Our target is an FkbM family methyltransferase from Nostoc.

Target sequence: MLLFRNLIKNIAFNILHQRQQRGFHLMNDLIFWSRKKPIEIIFDVGANIGQTVIEIKQYFPQARVEAFEPIESTFLQLQKNCSGLPNVTLNKFAFGSKPSQITIELNEESLVNSMLNTVHNSALQVQSKKIQEVRIDTIDDICRIKGIKRINLLKTDTEGYDLEVLKGAKSMLQENKIDFILSEATFDPTDKTHTYFCELNEYLYEHGYKAVGFYDICHTAGSKPSIWYCNVLYANGNLSII

Starting minibinder: RRRDLAFFYRILRRGRDGDLRALFERLRARASESEEGRDMFRVAERLYQRFERTGRPFTRREASFIVVVAQEILDD

Co-folded model of the target and the binder:
């Protein structure tokens, strides 16, 4: 099993080096950085098919996970994959800088969209539309409504909307109520499917958040050495790990 | 199994040749065991052939689709 092989590699690495190397393994780094302030409440914004929620529950089994995925067909797959996981709430809406409701076209590559619908239709849904209404809320409002006073890990992966999500968390950011932020960022300013690193980094720095690691680096296609995009982990400057 | 989702998704998003080849060889072998499996795999194989031709990694949606196909094919 490939998962078992990855586990063995992580154990062997830790044993051989006597201390963990930072920047190698996201979940191990999160465990290390959260030694003094546990990760108890996690927001997964853009939860997709639940791959991150499931991984989170492996490393933080006691954590409360709030997962957010606005796209109907994707949300159905998220529900299937997360079925029975304790302390996980799945929410079918998106975050942005202000409350609204928008109509979106499901206009990624027609072939992939058609095949996702075919898989779901053969199992659950008879017809899928290429147009969907999406509810948009803010992190600030949802935290107030749900009585959530602190987010220990906020993960965003919203295909280029991550900065708008963070702007909707302005109060939580200003009040230092978010410990770690993990966002997918591009180093190519022409890439509109990811949030541009410089804008993300500047906004978070203005709120006292500093980058602590880069993970899952994807390079430009071919033999080019340049970084296309990666996951960037930020920490609240007020956190103490010692 | 669902515990493998993050692993498969990460392999698909990173686009490493050897890992992707091993995954798709396994999927192709398992898909060939039934007509339903062959139909589900056909689109995923077209995406893999594009990867082989261009080297371009899968998008978020493409990776998610292939993971769903893998779940259906591998989870008898």
């Amino acid at each position: 099993m490939l998962l078992f092989r990855n586990l063995i590699k992580n154990i062997a690495f830790n044993i051989l080096h006597q201390r963990q190397q930072r920047g190698f393994h996201l979940m191990n780094d999160l465990i290390f950085w959260s030694r003094k302030k546990p990760i108890e409440i996690i927001f997964d914004v853009g939860a997709n098919i639940g791959q991150t929620v499931i991984e989170i529950k492996q490393y933080f089994p006691q954590a409360r996970v709030e997962a957010f995925e606005p796209i109907e067909s994707t949300f159905l797959q998220l529900q299937k994959n997360c079925s029975g996981l304790p302390n996980v709430t799945l929410n079918k809406f998106a975050f942005g800088s202000k409350p609204s409701q928008i109509t979106i076209e499901l206009n990624e590559e027609s072939l992939v969209n058609s095949m996702l619908n075919t898989v779901h239709n053969s199992a659950l849904q008879v017809q899928s539309k290429k147009i969907q209404e999406v509810r948009i809320d803010t992190i600030d409002d949802i935290c107030r409504i749900k009585g959530i006073k602190r987010i220990n890990l906020l993960k965003t992966d919203t295909e280029g909307y991550d900065l708008e999500v963070l702007k909707g968390a302005k109060s939580m950011l200003q009040e230092n109520k978010i410990d770690f932020i993990l966002s997918e960022a591009t180093f190519d300013p022409t890439d509109k499917t990811h949030t541009y690193f410089c804008e993300l980094n500047e906004y978070l720095y203005e709120h006292g958040y500093k980058a602590v690691g880069f993970y899952d680096i994807c390079h430009t296609a071919g033999s080019k050495p340049s970084i296309w995009y990666c996951n960037v982990l930020y920490a609240n400057g007020n956190l103490s790990i010692i | 199994r669902r515990r493998d989702l993050a692993f498969f998704y990460r392999i698909l998003r990173r686009g490493r040749d050897g890992d992707l080849r091993a995954l798709f060889e396994r999927l192709r072998a398992r898909a060939s065991e039934s007509e339903e499996g062959r139909d589900m795999f056909r689109v995923a194989e077209r995406l893999y052939q594009r990867f082989e031709r261009t080297g371009r990694p899968f998008t978020r949606r493409e990776a998610s689709f292939i993971v769903v196909v893998a779940q259906e094919i591998l989870d008898d």

Every structure and outcome here is a computed prediction, and none rests on a binding measurement.

## Round 1: R50Q and F65Y

We begin with the starting design as our template. Its R50, in helix 3, has no lasting contact with the target, while F65, in helix 4, rests against the target's V112, M115 and L116. When R50Q and F65Y are applied, predicted binding stays about the same.

Q50 also makes no regular contact, and Y65 keeps only M115. An aromatic ring probably still suits this hydrophobic patch, with no evident gain from the hydroxyl. We keep the template.

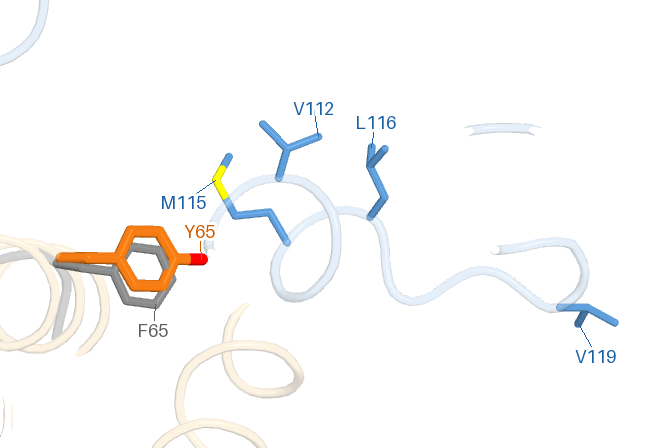
F65Y beside the target's V112, M115, L116 and V119; close-ups show old side chains in gray, new ones in orange and target residues in blue. Each close-up shows one of several predicted models, with close polar atoms joined by dashes; some don't hold up in repeat predictions, and the text doesn't count them.

## Round 2: L5W and R13V

Now to helix 1. L5 nestles against the target's Q51, I54 and N81. R13 forms a salt bridge to the target's E184, and both leans on and hydrogen-bonds to its Y229. With L5W and R13V, the binder is predicted to fall far short of the template.

No reliable placement emerges, so we have no new contacts to read. Tryptophan may be too bulky, and valine cannot replace arginine's charge or reach. Either could be responsible, and we keep neither.

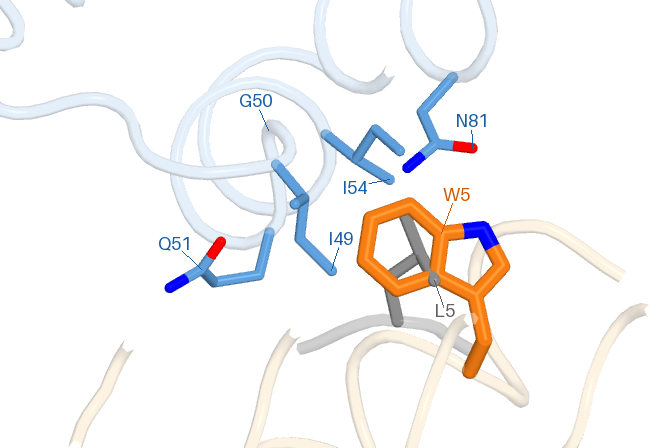
L5W with the target's Q51, I54 and N81.

## Round 3: R50Y and E62H

R50, as we saw, has no regular partner, and E62, in helix 4, only grazes the target's V112. Together, R50Y and E62H appear to impair predicted binding.

Y50 reaches the target's L111 and M115, and H62 hydrogen-bonds to its E108 backbone. But the binder moves, and although it gains contacts elsewhere, F65 loses the target's M115 and L116. The new contacts may come at the cost of a better fit, so we drop the pair.

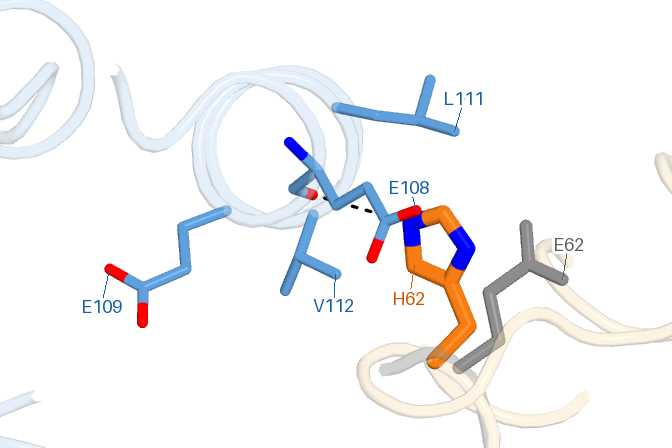
E62H with the target's E108, E109, L111 and V112.

## Round 4: R3L and E36R

R3, in the opening loop, hydrogen-bonds through its backbone to the target's Q58. E36, in helix 3, has no consistent partner on the target. Once R3L and E36R are introduced, the modelled interaction strengthens.

Neither new residue holds on to the target, and the binder's R2 even loses the target's I54, S83 and L85. The contacts don't explain this gain, and we can't credit either change alone. Both enter the template.

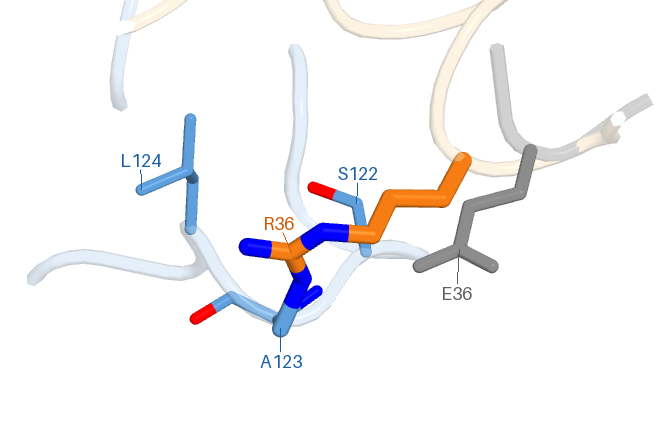
E36R with the target's S122, A123 and L124.

## Round 5: Y9L and P57G

Y9, in helix 1, lies against the target's Q51. P57, in the loop before helix 4, sits on the target's W228. When Y9L and P57G are applied, binding should weaken sharply.

L9 still meets Q51, and the binder's R13 gains a salt bridge to the target's D157, but G57 lets go of W228. Glycine probably costs both a ring-against-ring contact and loop stiffness, though losing tyrosine may matter too. The template stands.

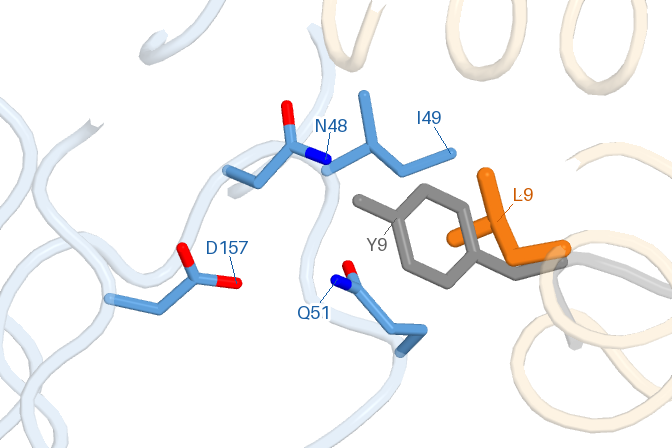
Y9L with the target's N48, I49, Q51 and D157.

## Round 6: L5K and R10Y

L5 contacts the target's Q51, I54 and N81, while R10, further along helix 1, forms salt bridges with the target's E55 and D216. We assess L5K with R10Y, and the binder is predicted to do far worse than the template.

Its position on the target becomes uncertain. Tyrosine cannot supply a positive charge to those acids, and lysine brings a charge beside the target's hydrophobic I54. Both are plausible costs, and we discard the pair.

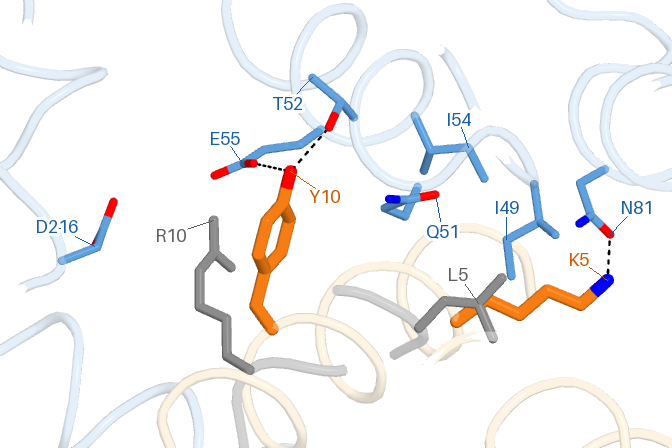
L5K and R10Y with the target's Q51, I54, E55, N81 and D216.

## Round 7: L5R and L47T

Here we pair L5, beside the target's I54, with L47 in helix 3, which touches the target's L111 and M115. L5R and L47T appear to impair modelled binding severely.

The prediction settles on no dependable arrangement. Each change puts a more polar residue against a hydrophobic partner, which may be the trouble, but we can't separate their effects. Neither goes forward.

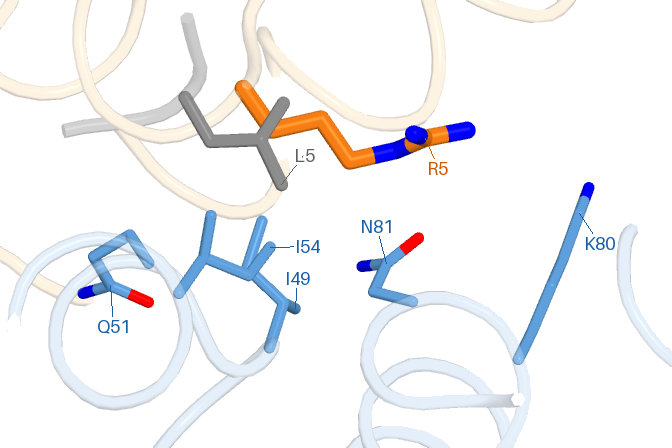
L5R with the target's Q51, I54 and N81.

## Round 8: G55Y and S64M

G55, in the loop before helix 4, just brushes the target's A221. S64, in helix 4, hydrogen-bonds to the target's N48 and sits against its I49. Once G55Y and S64M are introduced, the predicted interaction weakens.

Y55 remains at the fringe. M64 touches the target's N48, I49 and T74, but the hydrogen bond is gone. A small polar residue may fit better here, although the bulky tyrosine could also disturb the loop. We stay with the template.

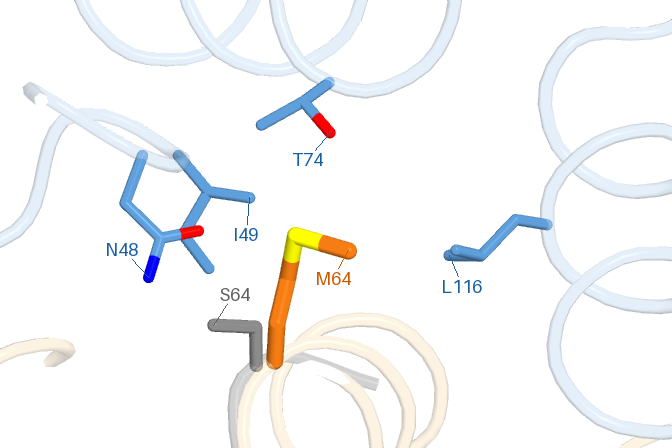
S64M with the target's N48, I49 and T74.

## Round 9: Y9S and R10N

Back in helix 1, Y9 covers the target's Q51, and R10 pairs with the target's E55 and D216. When Y9S and R10N are applied, binding is expected to weaken greatly.

We get no trustworthy picture of the complex. These short, neutral residues probably provide neither the ring's broad surface nor the arginine's charge. Both changes are set aside.

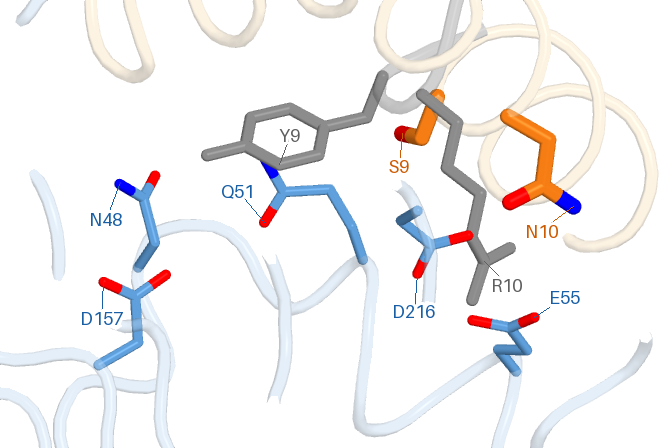
Y9S and R10N with the target's Q51, E55 and D216.

## Round 10: R56P and Q71F

R56, in the loop before helix 4, has no persistent target contact. Q71, in that helix, hydrogen-bonds to the target's Q77 and N81. With R56P and Q71F, the binder ranks far below the template in predicted binding.

P56 meets the target's W228, but F71 finds no stable partner. The binder shifts: R2 regains its earlier contacts, while A6 loses the target's E55 and V68 loses the target's I49. Phenylalanine cannot replace glutamine's hydrogen bonds, a likely cost, and proline may also reshape the loop. We keep neither.

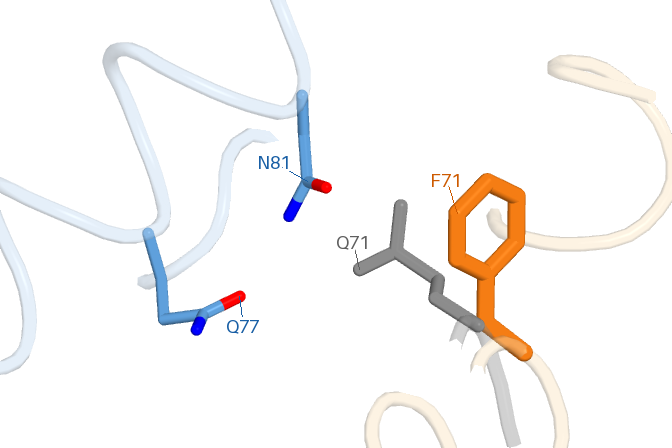
Q71F with the target's Q77 and N81.

## Round 11: L5I and A6P

At the start of helix 1, L5 meets the target's Q51, I54 and N81, and A6 meets its E55. L5I and A6P together appear to improve predicted binding.

I5 keeps leucine's partners, and P6 touches the target's I54 as well as E55. Proline is often comfortable in a helix's first turn, so it may steady this end while adding nonpolar contact. The credit belongs to the pair, and both join L3 and R36 in the template.

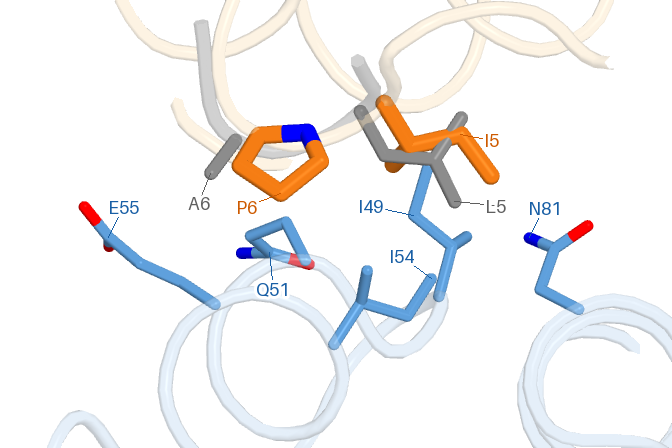
L5I and A6P with the target's Q51, I54, E55 and N81.

## Round 12: Y9N and E62V

In this template, Y9 both rests on and hydrogen-bonds to the target's Q51, while E62 has no regular partner. Once Y9N and E62V are introduced, the computed interaction weakens drastically.

N9 touches Q51 without the hydrogen bond, and V62 stays unengaged. The binder repositions, and its R60 loses the target's E69 and E159. Every tyrosine replacement here has accompanied a large drop, suggesting the ring helps seat the binder, though none is tested alone. The template holds.

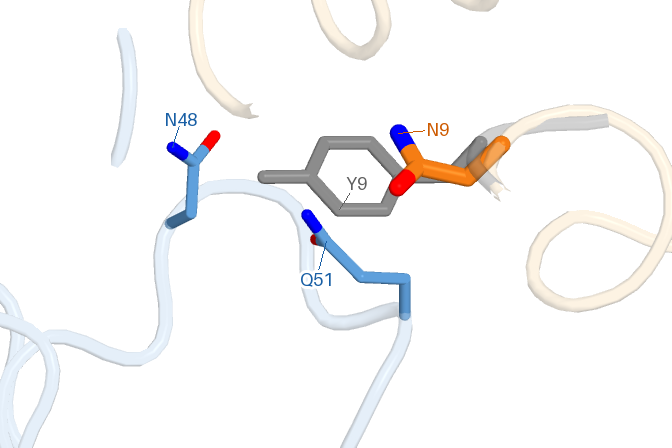
Y9N with the target's N48 and Q51.

## Round 13: R2T and I5K

R2, in the opening loop, now only skims the target's K80, N81 and S83. I5 lies against the target's Q51, I54 and N81. When R2T and I5K are applied, binding should weaken.

T2 makes no lasting contact. K5 keeps I54 and N81 but loses Q51. The binder's R13 adds a backbone hydrogen bond to the target's Y229, while Q71 loses its bonds to the target's Q77 and N81. Lysine can evidently be accommodated, but a compact hydrophobic residue probably fits better. We leave both changes behind.

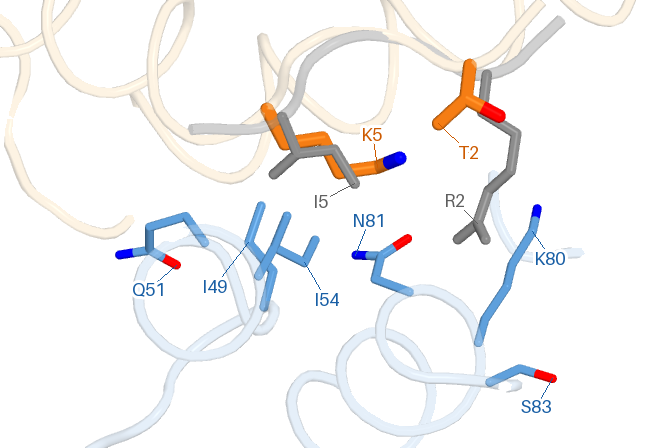
I5K and R2T with the target's Q51, I54, K80, N81 and S83.

## Round 14: R60Y and E62M

R60, in helix 4, forms salt bridges with the target's E69, D157 and E159, hydrogen-bonds to its G46 backbone and lies along its N48. E62 has no fixed partner. We assess R60Y with E62M, and the binder is predicted to underperform the template.

Y60 still touches N48 and E159, but the salt bridges and hydrogen bond vanish, and M62 adds no contact. This acidic pocket likely prefers a positive charge. Neither change is retained.

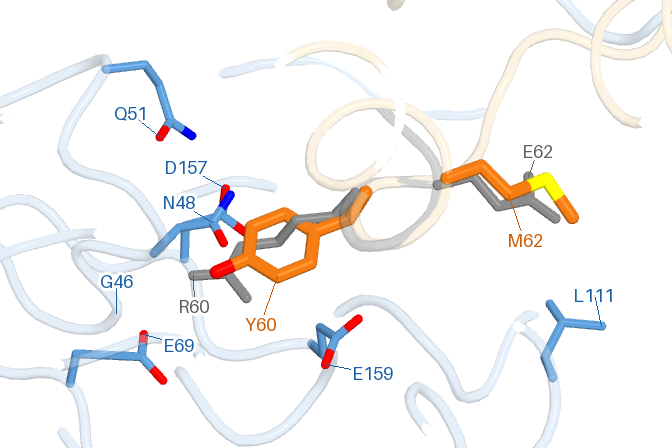
R60Y and E62M with the target's G46, N48, E69, D157 and E159.

## Round 15: G55Q and F65Y

The loop residue G55 lightly contacts the target's A221 and G222, and F65 rests on the target's M115 and L116. G55Q and F65Y appear to have little effect on predicted binding.

Q55 stays peripheral, and Y65 keeps only L116. As in round 1, either aromatic ring seems acceptable, and glycine looks dispensable at position 55. With no gain, the template is unchanged.

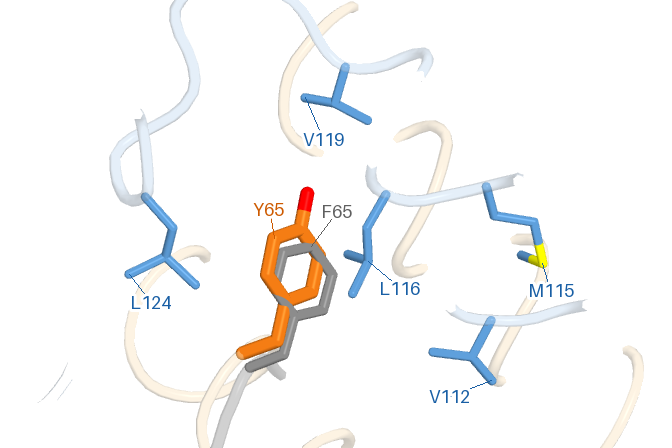
F65Y with the target's V112, M115, L116, V119 and L124.

## Round 16: R60K and E62A

R60 reaches into the target's acidic pocket of E69, D157 and E159, while E62 remains unpaired. Once R60K and E62A are introduced, the modelled interaction persists essentially unaltered.

The binder shifts, and A62 just grazes the target's E109. K60 keeps a salt bridge only with D157, but hydrogen-bonds to the target's backbone at G46 and D157. Set beside round 14, this suggests that the positive charge matters more than arginine's exact shape. We keep the template.

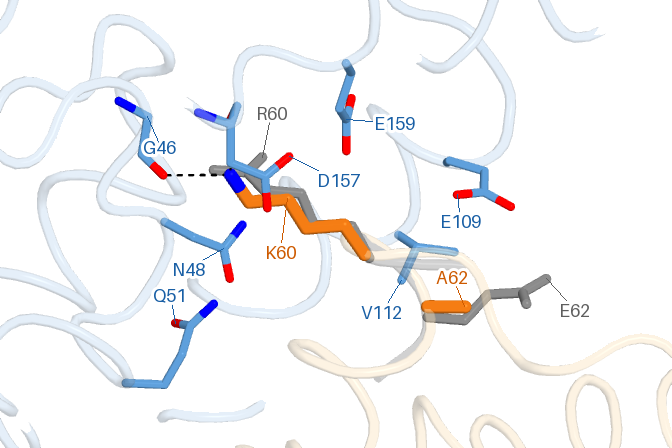
R60K and E62A with the target's G46, N48, E109, D157 and E159.

## What this target wants

Our best design comes from round 11 and carries R3L, L5I, A6P and E36R. It is predicted to bind far better than the start, with a confidently modelled interface.

Final sequence: RRLDIPFFYRILRRGRDGDLRALFERLRARASESERGRDMFRVAERLYQRFERTGRPFTRREASFIVVVAQEILDD

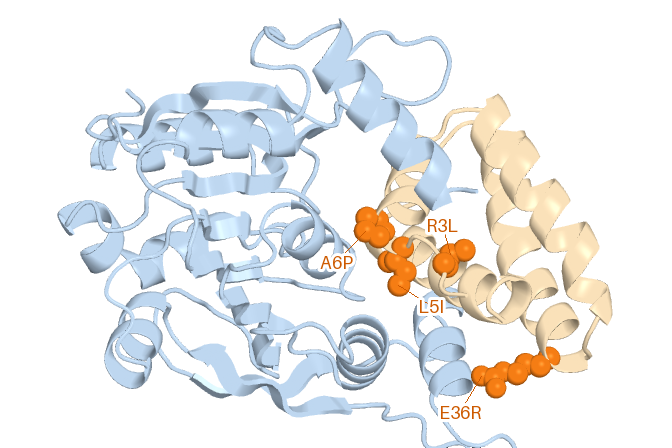
The final complex, with the target in pale blue, the binder in pale orange and side chains that differ from the start as orange spheres.

Changes always come in pairs here, so preferences at single positions are inferences. In helix 1, the predictions favor compact nonpolar residues, I5 and P6, against the target's I54, and Y9 over the target's Q51. They favor arginines at binder positions 10 and 13, facing the target's E55 and D216, and its E184 and Y229, respectively. In the loop before helix 4, they favor keeping P57 against the target's W228.

In helix 4, the predictions favor arginine or lysine at position 60 for the acidic pocket, a small hydrogen-bonding residue at 64 for the target's N48, and glutamine at 71 for the target's Q77 and N81. The target's patch around M115 and L116 appears to suit phenylalanine or tyrosine at 65, with hydrophobic support from helix 3. L3 and R36 are favored as a pair, for reasons the contacts leave open.

The predictions argue against very bulky or charged residues at position 5, smaller ones at 9, and neutral ones at 10, 13 or 60. They also caution against trading established hydrogen bonds, or the binder's overall seating, for extra surface contact.